# Shaping a minibinder against the toxin RelE

The target is RelE, an addiction module toxin from the Patescibacteria group; the sequence used here may be just one domain of the protein.

Target sequence: MKYDFKGNSIKEFSKLPRKVQLQIKQKLELYLSSLSPLDFAEHLTDFELGEYRFRIGDYRVAFDVEDDTAKILKVGHRKDMYR

The site of interest runs from K19 to F40 of the target, across helices and a loop, with R55 on a nearby strand. It mixes nonpolar and aromatic side chains with polar and charged ones.

The binder has 94 residues and starts as: SINEIIEKVKKVAKKLIKITDDPIFPPIYQAMEHLANGKISIKFAIKLLKMAVKILKAELEEAEEAGDDEELINNYKELIELIEELIKELEEAQ

Computed backbone of the complex, before any changes:
């Protein structure tokens, strides 16, 4: 499965510390390269942040799936994701 | 044997799932099941395992610097060694 940043999510990602950016990128690539990537995601119930969410340390990556691509909608620290 | 190493990796990964909430370990366990069942190719398994080793080494380094629990550190070291051995055996088999 590929991934792509949508809307303001690339800006949110770019503001994170460089080490956090690398951690997120490495784990995204591992999860999405797996045969069943959605098995490692949380299914979101309220849909305001997207259909799915990966947990990566204290950070969260919310996304929808369209055309075998994870469309990343929001990236941030777990305490900031509901703002 | 490749199958013996796969089973050892699964055992250590399962132990780490119980010790920590880090979501990296279920993908490792699943990759071992798929490799053993022929659902993924050797080339694809090597790619996933190399990605996993890179992440595990970074996490081990952080745990050592923080003075984390010795059991956690030893299980990280064992898992990394087993995965590196498995990669070597898989590369020789292709």
């Amino acid at each position: 499965m590929k991934y792509d940043f949508k809307g303001n999510s690339i800006k949110e990602f770019s503001k994170l510390p460089r080490k956090v950016q690398l951690q997120i990128k490495q784990k995204l690539e591992l999860y999405l390269s797996s045969l069943s990537p959605l098995d490692f995601a949380e299914h979101l119930t309220d849909f305001e942040l997207g259909e799915y969410r990966f947990r990566i340390g204290d950070y969260r990556v919310a996304f929808d799936v369209e055309d075998d691509t994870a469309k990343i909608l929001k990236v941030g620290h777990r305490k900031d994701m509901y703002r | 044997s490749i199958n013996e190493i796969i089973e050892k990796v699964k055992k250590v990964a399962k132990k780490l799932i119980k010790i920590t909430d880090d979501p990296i370990f279920p993908p490792i366990y699943q990759a071992m099941e798929h490799l053993a069942n022929g659902k993924i190719s050797i080339k694809f398994a090597i790619k996933l395992l190399k990605m996993a080793v890179k992440i595990l080494k970074a996490e081990l380094e952080e745990a050592e610097e923080a003075g984390d629990d010795e059991e956690l550190i030893n299980n990280y070291k064992e898992l990394i060694e087993l995965i590196e051995e498995l990669i070597k055996e898989l590369e020789e088999a292709q």

All structures and all shifts in binding described here come from computation, not experiment. Each variant is compared with the template, the best design so far. At first that is the starting design, which cannot be placed reliably on the target.

## Helix 3 and the loop before it

Q: What does M51W, in the binder's helix 3, do?

A: Predicted affinity falls. A flexible methionine becomes a broad, rigid ring, yet the binder still has no dependable position, so there are no contacts to explain the loss. M51 stays.

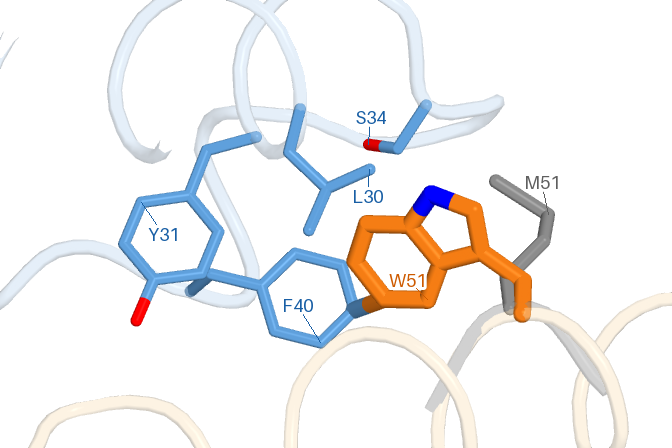
M51W near target L30, Y31, S34 and F40 (blue), with the old side chain gray, the new one orange and the old binder laid onto the new pose. Here and below, any dashes link polar atoms that lie close in one sampled model; only those that persist from model to model count as bonds in the text.

Q: How about K39V+K54H, in the loop and helix 3 respectively?

A: The pair lowers predicted affinity and is dropped. Both changes remove a positive charge, but neither design docks convincingly, and their effects cannot be separated.

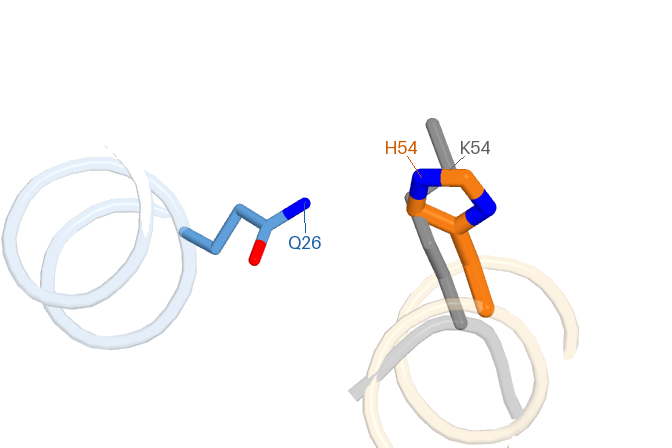
K54H beside target Q26.

Q: What follows from I55M, in helix 3?

A: A fall in predicted affinity. Methionine keeps the position nonpolar while trading a branched side chain for a more flexible one. The binding geometry remains uncertain, and so does the cause.

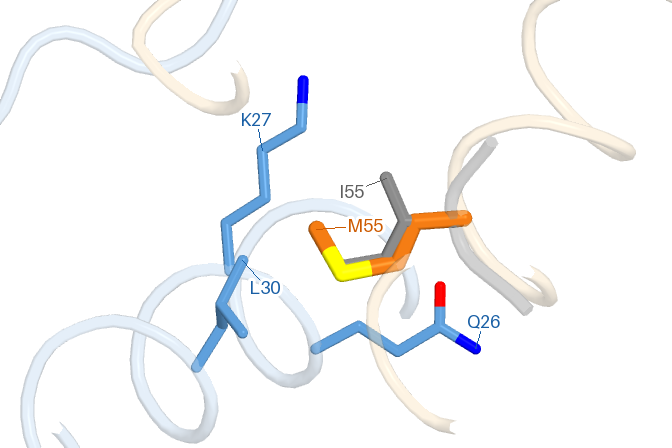
I55M with target Q26, K27 and L30.

Q: And a charge at the same position, I55E?

A: Predicted affinity falls here too, again without a trustworthy pose. Isoleucine outperforms both a nonpolar and an acidic substitute, which suggests that its shape may matter, and it is retained.

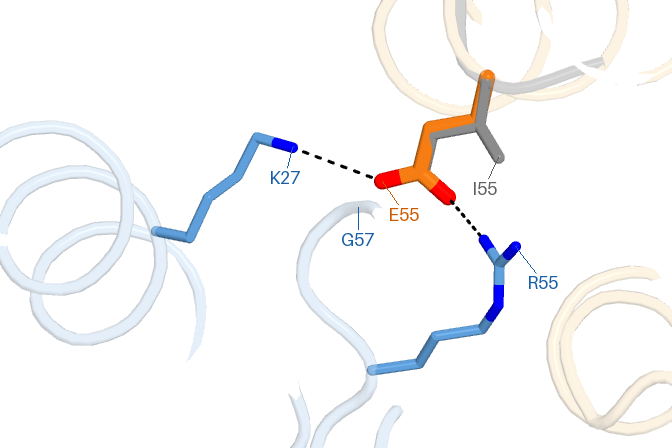
I55E near target K27, R55 and G57, with the old binder overlaid on the new pose.

Q: One turn further along, how does E59H fare?

A: It lowers predicted affinity. An acid gives way to a mostly neutral ring, though no reliable contacts show why that hurts. The template is still the starting design.

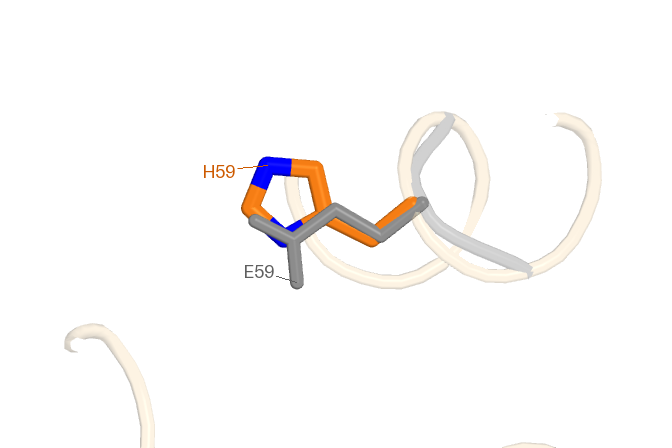
E59H, with the old binder overlaid on the new pose and no target residue close enough to draw.

## Along helix 2

Q: What happens with H34Y, in helix 2?

A: Predicted affinity falls. Tyrosine offers a larger ring and a hydroxyl, but the binder's placement stays unresolved and the change is discarded.

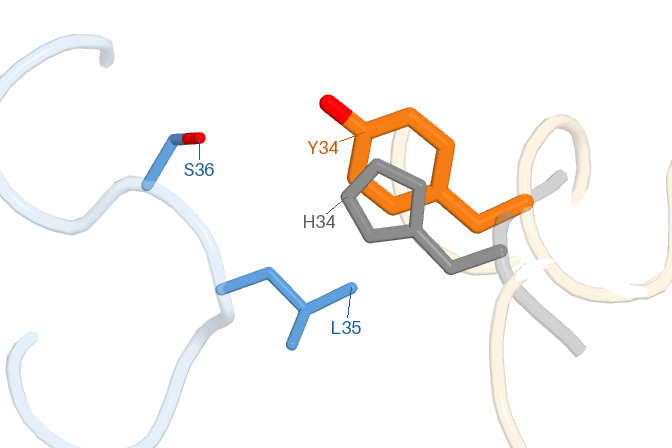
H34Y beside target L35 and S36.

Q: What about the same ring without the hydroxyl, H34F?

A: Predicted affinity also falls, so the hydroxyl alone is unlikely to be the trouble. Histidine's smaller size or its ring nitrogens may be preferred, though there is no settled pose to check this against.

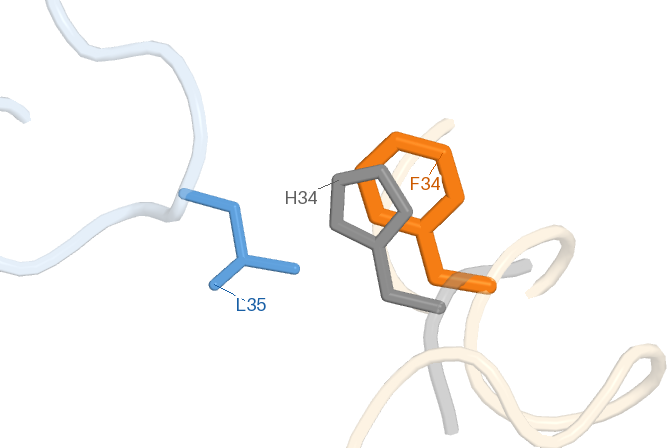
H34F beside target L35.

Q: Near the start of helix 2, what comes of I24V?

A: Predicted affinity rises sharply, and this variant becomes the template. The binder now takes a well-defined position, with V24 resting against target L30. Valine is branched and nonpolar like isoleucine but one carbon smaller, so the larger residue may have kept the helix from seating.

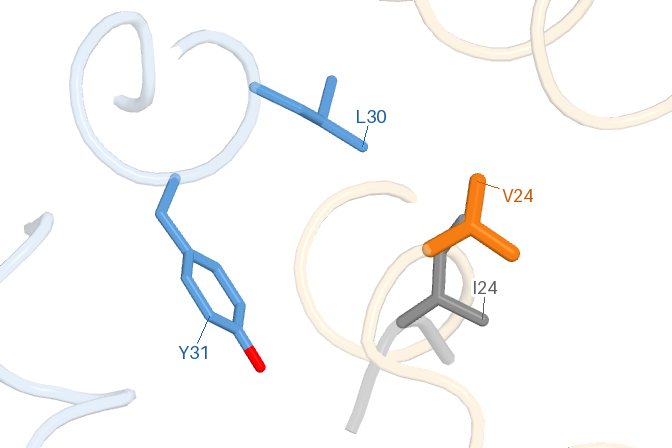
I24V with target L30 and Y31.

## The helical face and its flanking loops

Q: How does the template respond to L48Y+I55Q, both in helix 3?

A: Predicted affinity falls steeply, and the pair is rejected. In the template, L48 lies against target L30 and S34, and I55 against target Q26, K27 and L30; the variant no longer docks reliably. Added bulk or polarity around target L30 probably spoils the fit, but either change could be responsible.

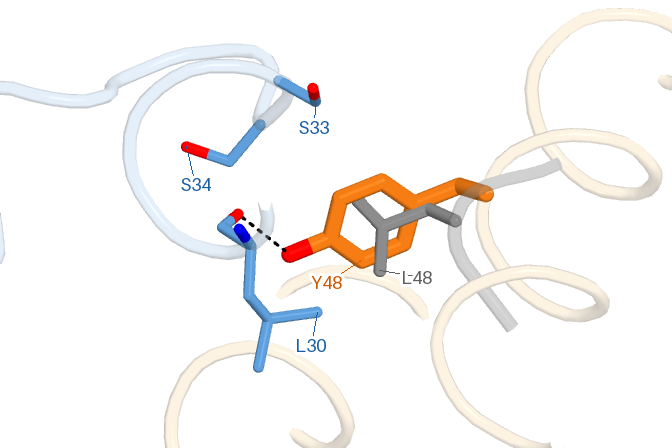
L48Y with target L30, S33 and S34.

Q: What is the effect of D22L, in the loop before helix 2?

A: A large fall in predicted affinity. D22 forms a salt bridge with target K27. Leucine is similarly branched but uncharged, and with it the defined pose disappears. The charge pair likely helps locate the binder, and D22 stays.

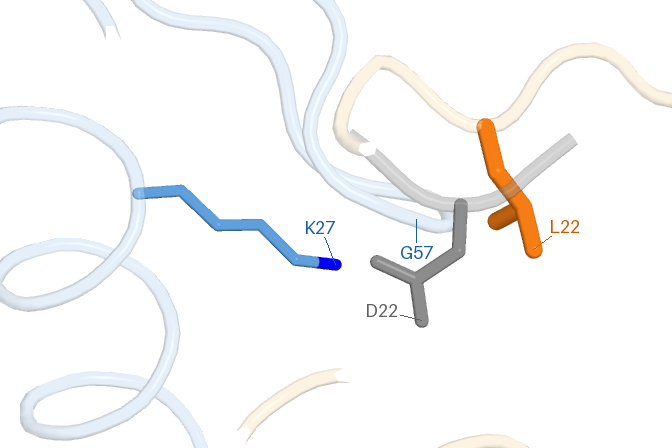
D22L near target K27 and G57.

Q: What about P27A+F44L, in helices 2 and 3?

A: Predicted affinity rises, and both changes enter the template. Binder P27 touched target L30, Y31 and F40, and A27 keeps the aromatic partners. F44 lay against target S34 and L35, whereas L44 only grazes target S33.

The surroundings shift as well. Binder V24 leaves target L30 and gains a backbone hydrogen bond to target Y31, L48 reaches target S33, and E62 settles against target K19. Binder P23 loses touch with target K27 and I56. Smaller side chains may let the binder reseat more favorably, though neither change can be credited alone.

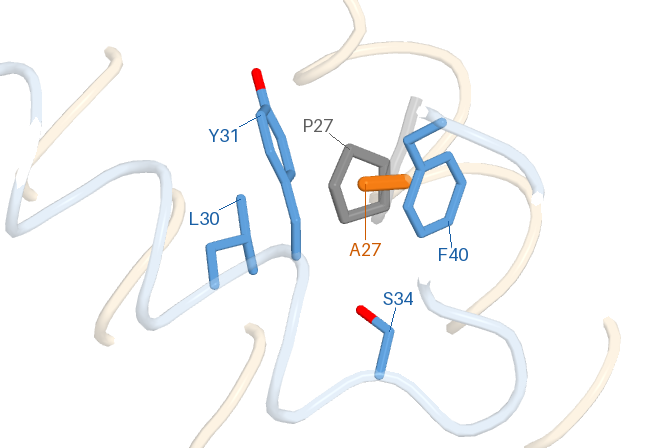
P27A with target L30, Y31, S34 and F40.

Q: Where does K39E+E62P, in the loop before helix 3 and late in that helix, lead?

A: Predicted affinity holds about level, and the template is kept. Binder position 39 only brushes target L35 with either charge. E62 lay against target K19 and formed a salt bridge with it, while proline makes no lasting contact. That bridge therefore seems dispensable, unless K39E offsets its loss.

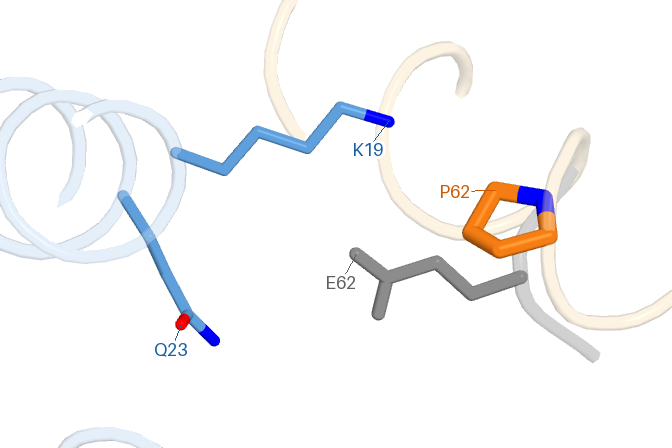
E62P with target K19 and Q23.

Q: In the same loop and helix, what does I40W+E59D do?

A: Predicted affinity falls heavily, so neither change is kept. I40 touched target L35 and E59 paired with target K27, but the variant has no dependable placement. Tryptophan may be too large for its spot, or aspartate too short to reach the lysine.

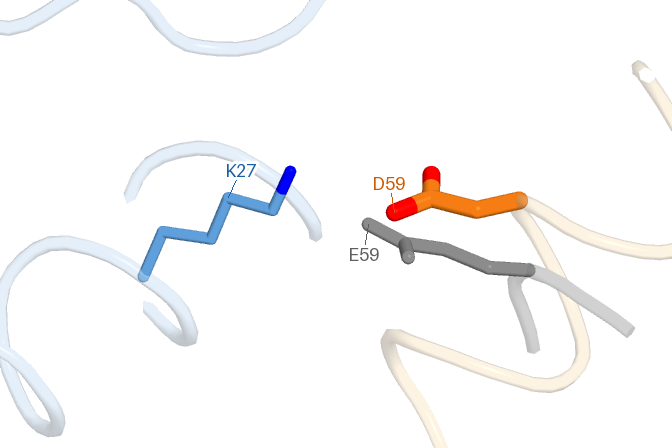
E59D beside target K27.

Q: How does V24W+H34L, at opposite ends of helix 2, turn out?

A: With a steep fall in predicted affinity. The template has a backbone hydrogen bond from V24 to target Y31, and H34 against target L35; the variant's pose is uncertain and it is set aside. Crowding by tryptophan would fit the earlier preference for valine over isoleucine, but H34L may contribute too.

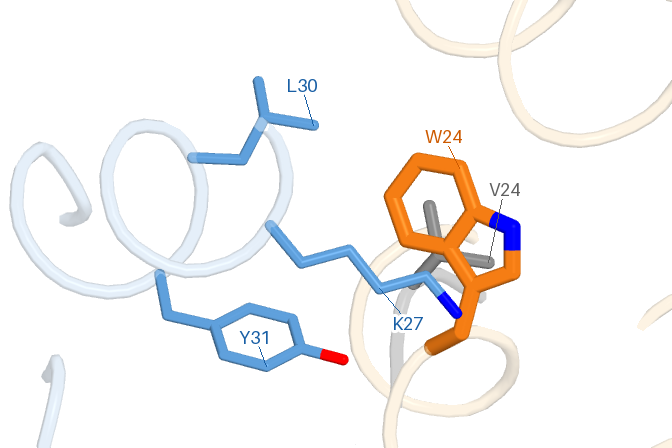
V24W with target K27, L30 and Y31.

Q: And D22E+H34S, in the loop before helix 2 and the helix itself?

A: Predicted affinity falls sharply, and the template stands. The D22 salt bridge to target K27 and the H34 contact with target L35 give way to an unresolved pose. Glutamate preserves the charge, so its extra length may be at fault, or serine may be too small to replace histidine.

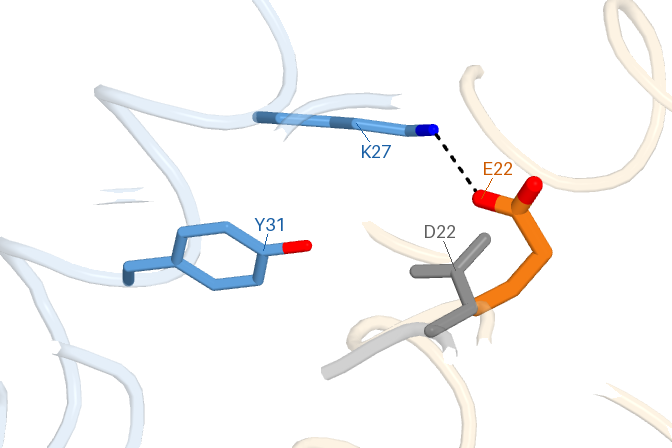
D22E with target K27 and Y31.

## Around the helical bundle

Q: What does I5G, in helix 1, do?

A: Predicted affinity is essentially unchanged, and the change is not adopted. Neither residue makes a persistent contact with the target. Glycine generally destabilizes helices, so this result does not show that it is harmless to the fold.

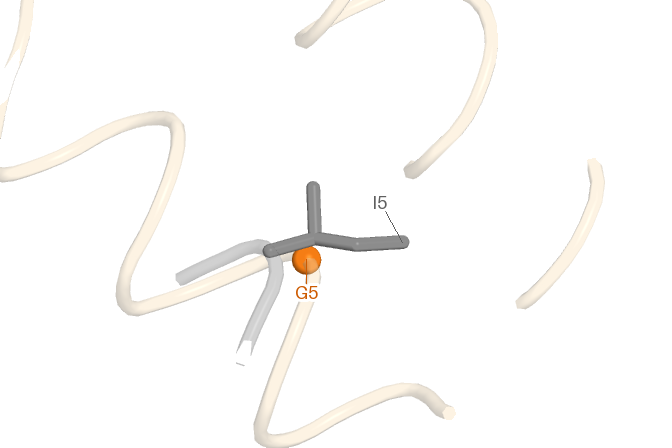
I5G, with no target residue near enough to draw.

Q: What if the loop before helix 2 takes an aromatic residue, D22Y?

A: Predicted affinity falls a long way, and the binder loses its defined position. Tyrosine can form hydrogen bonds but cannot replace the salt bridge to target K27. The leucine, glutamate and tyrosine variants are all consistent with a need for a short acid here, so D22 remains.

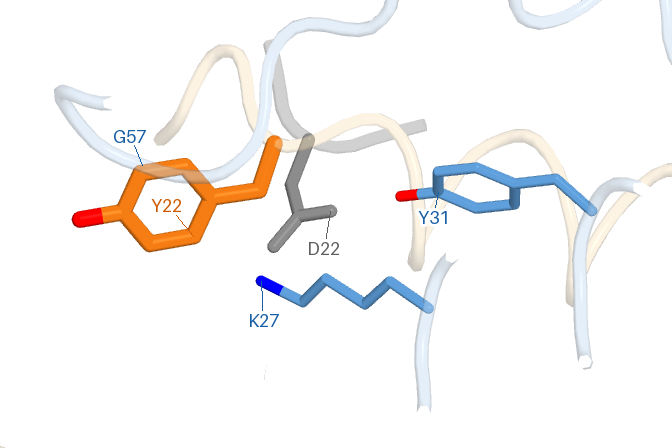
D22Y near target K27, Y31 and G57.

Q: Late in helix 3, what comes of A63L?

A: Predicted affinity stays about the same, and A63 is kept. Neither alanine nor leucine steadily engages the target, so the added nonpolar surface apparently finds no partner there.

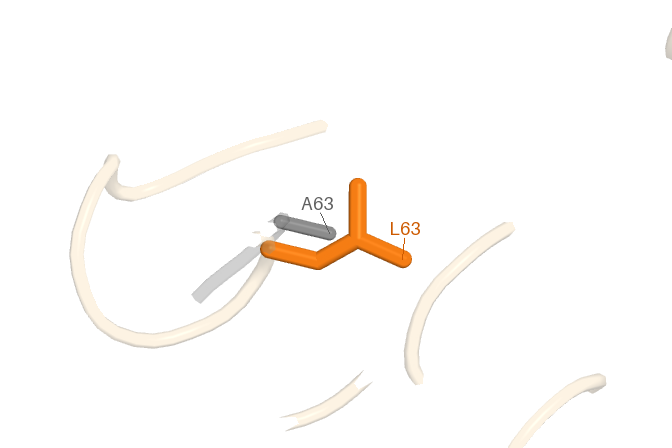
A63L, with no target residue within drawing range.

Q: Back in helix 2, how does P26A fare?

A: Predicted affinity rises, and the change joins the template. Alanine lies against target F40, as proline did. The new contact appears elsewhere, as a hydrogen bond from the backbone of binder D21 to target R55. Removing proline's constraint may let the helix and the preceding loop adjust.

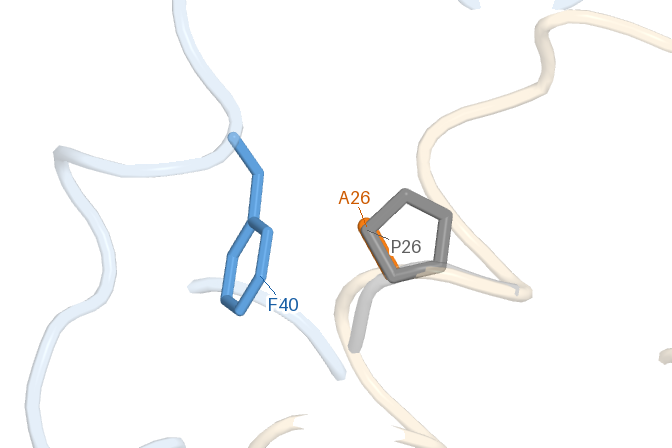
P26A beside target F40.

## The whole interface

The best design carries I24V+P26A+P27A+F44L. Its predicted affinity is far above that of the start, and its interface is modelled with confidence.

Final sequence: SINEIIEKVKKVAKKLIKITDDPVFAAIYQAMEHLANGKISIKLAIKLLKMAVKILKAELEEAEEAGDDEELINNYKELIELIEELIKELEEAQ

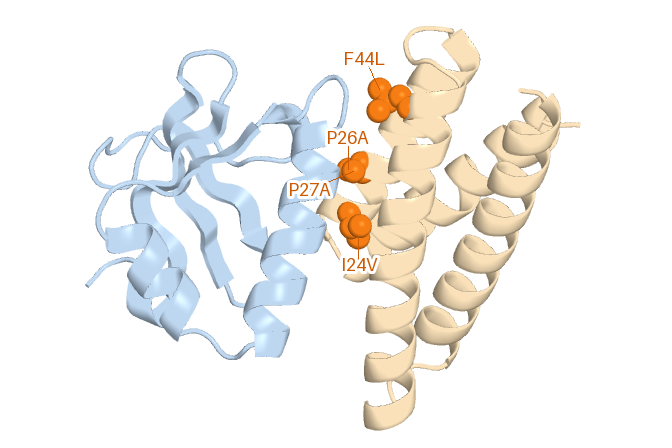
The final complex, with the target pale blue, the binder pale orange and side chains that differ from the start as orange spheres.

The predictions favor a binder that covers target L30, Y31 and F40 with compact side chains: valine at binder position 24 and alanines at 26 and 27. From helix 3, the nonpolar L48, M51 and I55 gather around target L30, while binder H34 and I40 cover target L35. Every variant that alters one of those five positions lowers predicted affinity, although L48 and I40 are changed only in pairs.

Around this patch, acids meet the target's positive charges. The short aspartate at binder position 22, paired with target K27, has the strongest support. Binder E59 shares that lysine, while the bridge from E62 to target K19 appears optional. Binder D21 pairs with target R55, and Q30 hydrogen bonds to target D39 and the backbone of target S36, but no variant tests these two positions.

The predictions argue against removing the charge at binder position 22, placing larger aromatic rings at 34 or 51 (and probably at 24), or making 55 polar. They favor small to medium nonpolar side chains over the central patch, bordered by acids that reach target K27.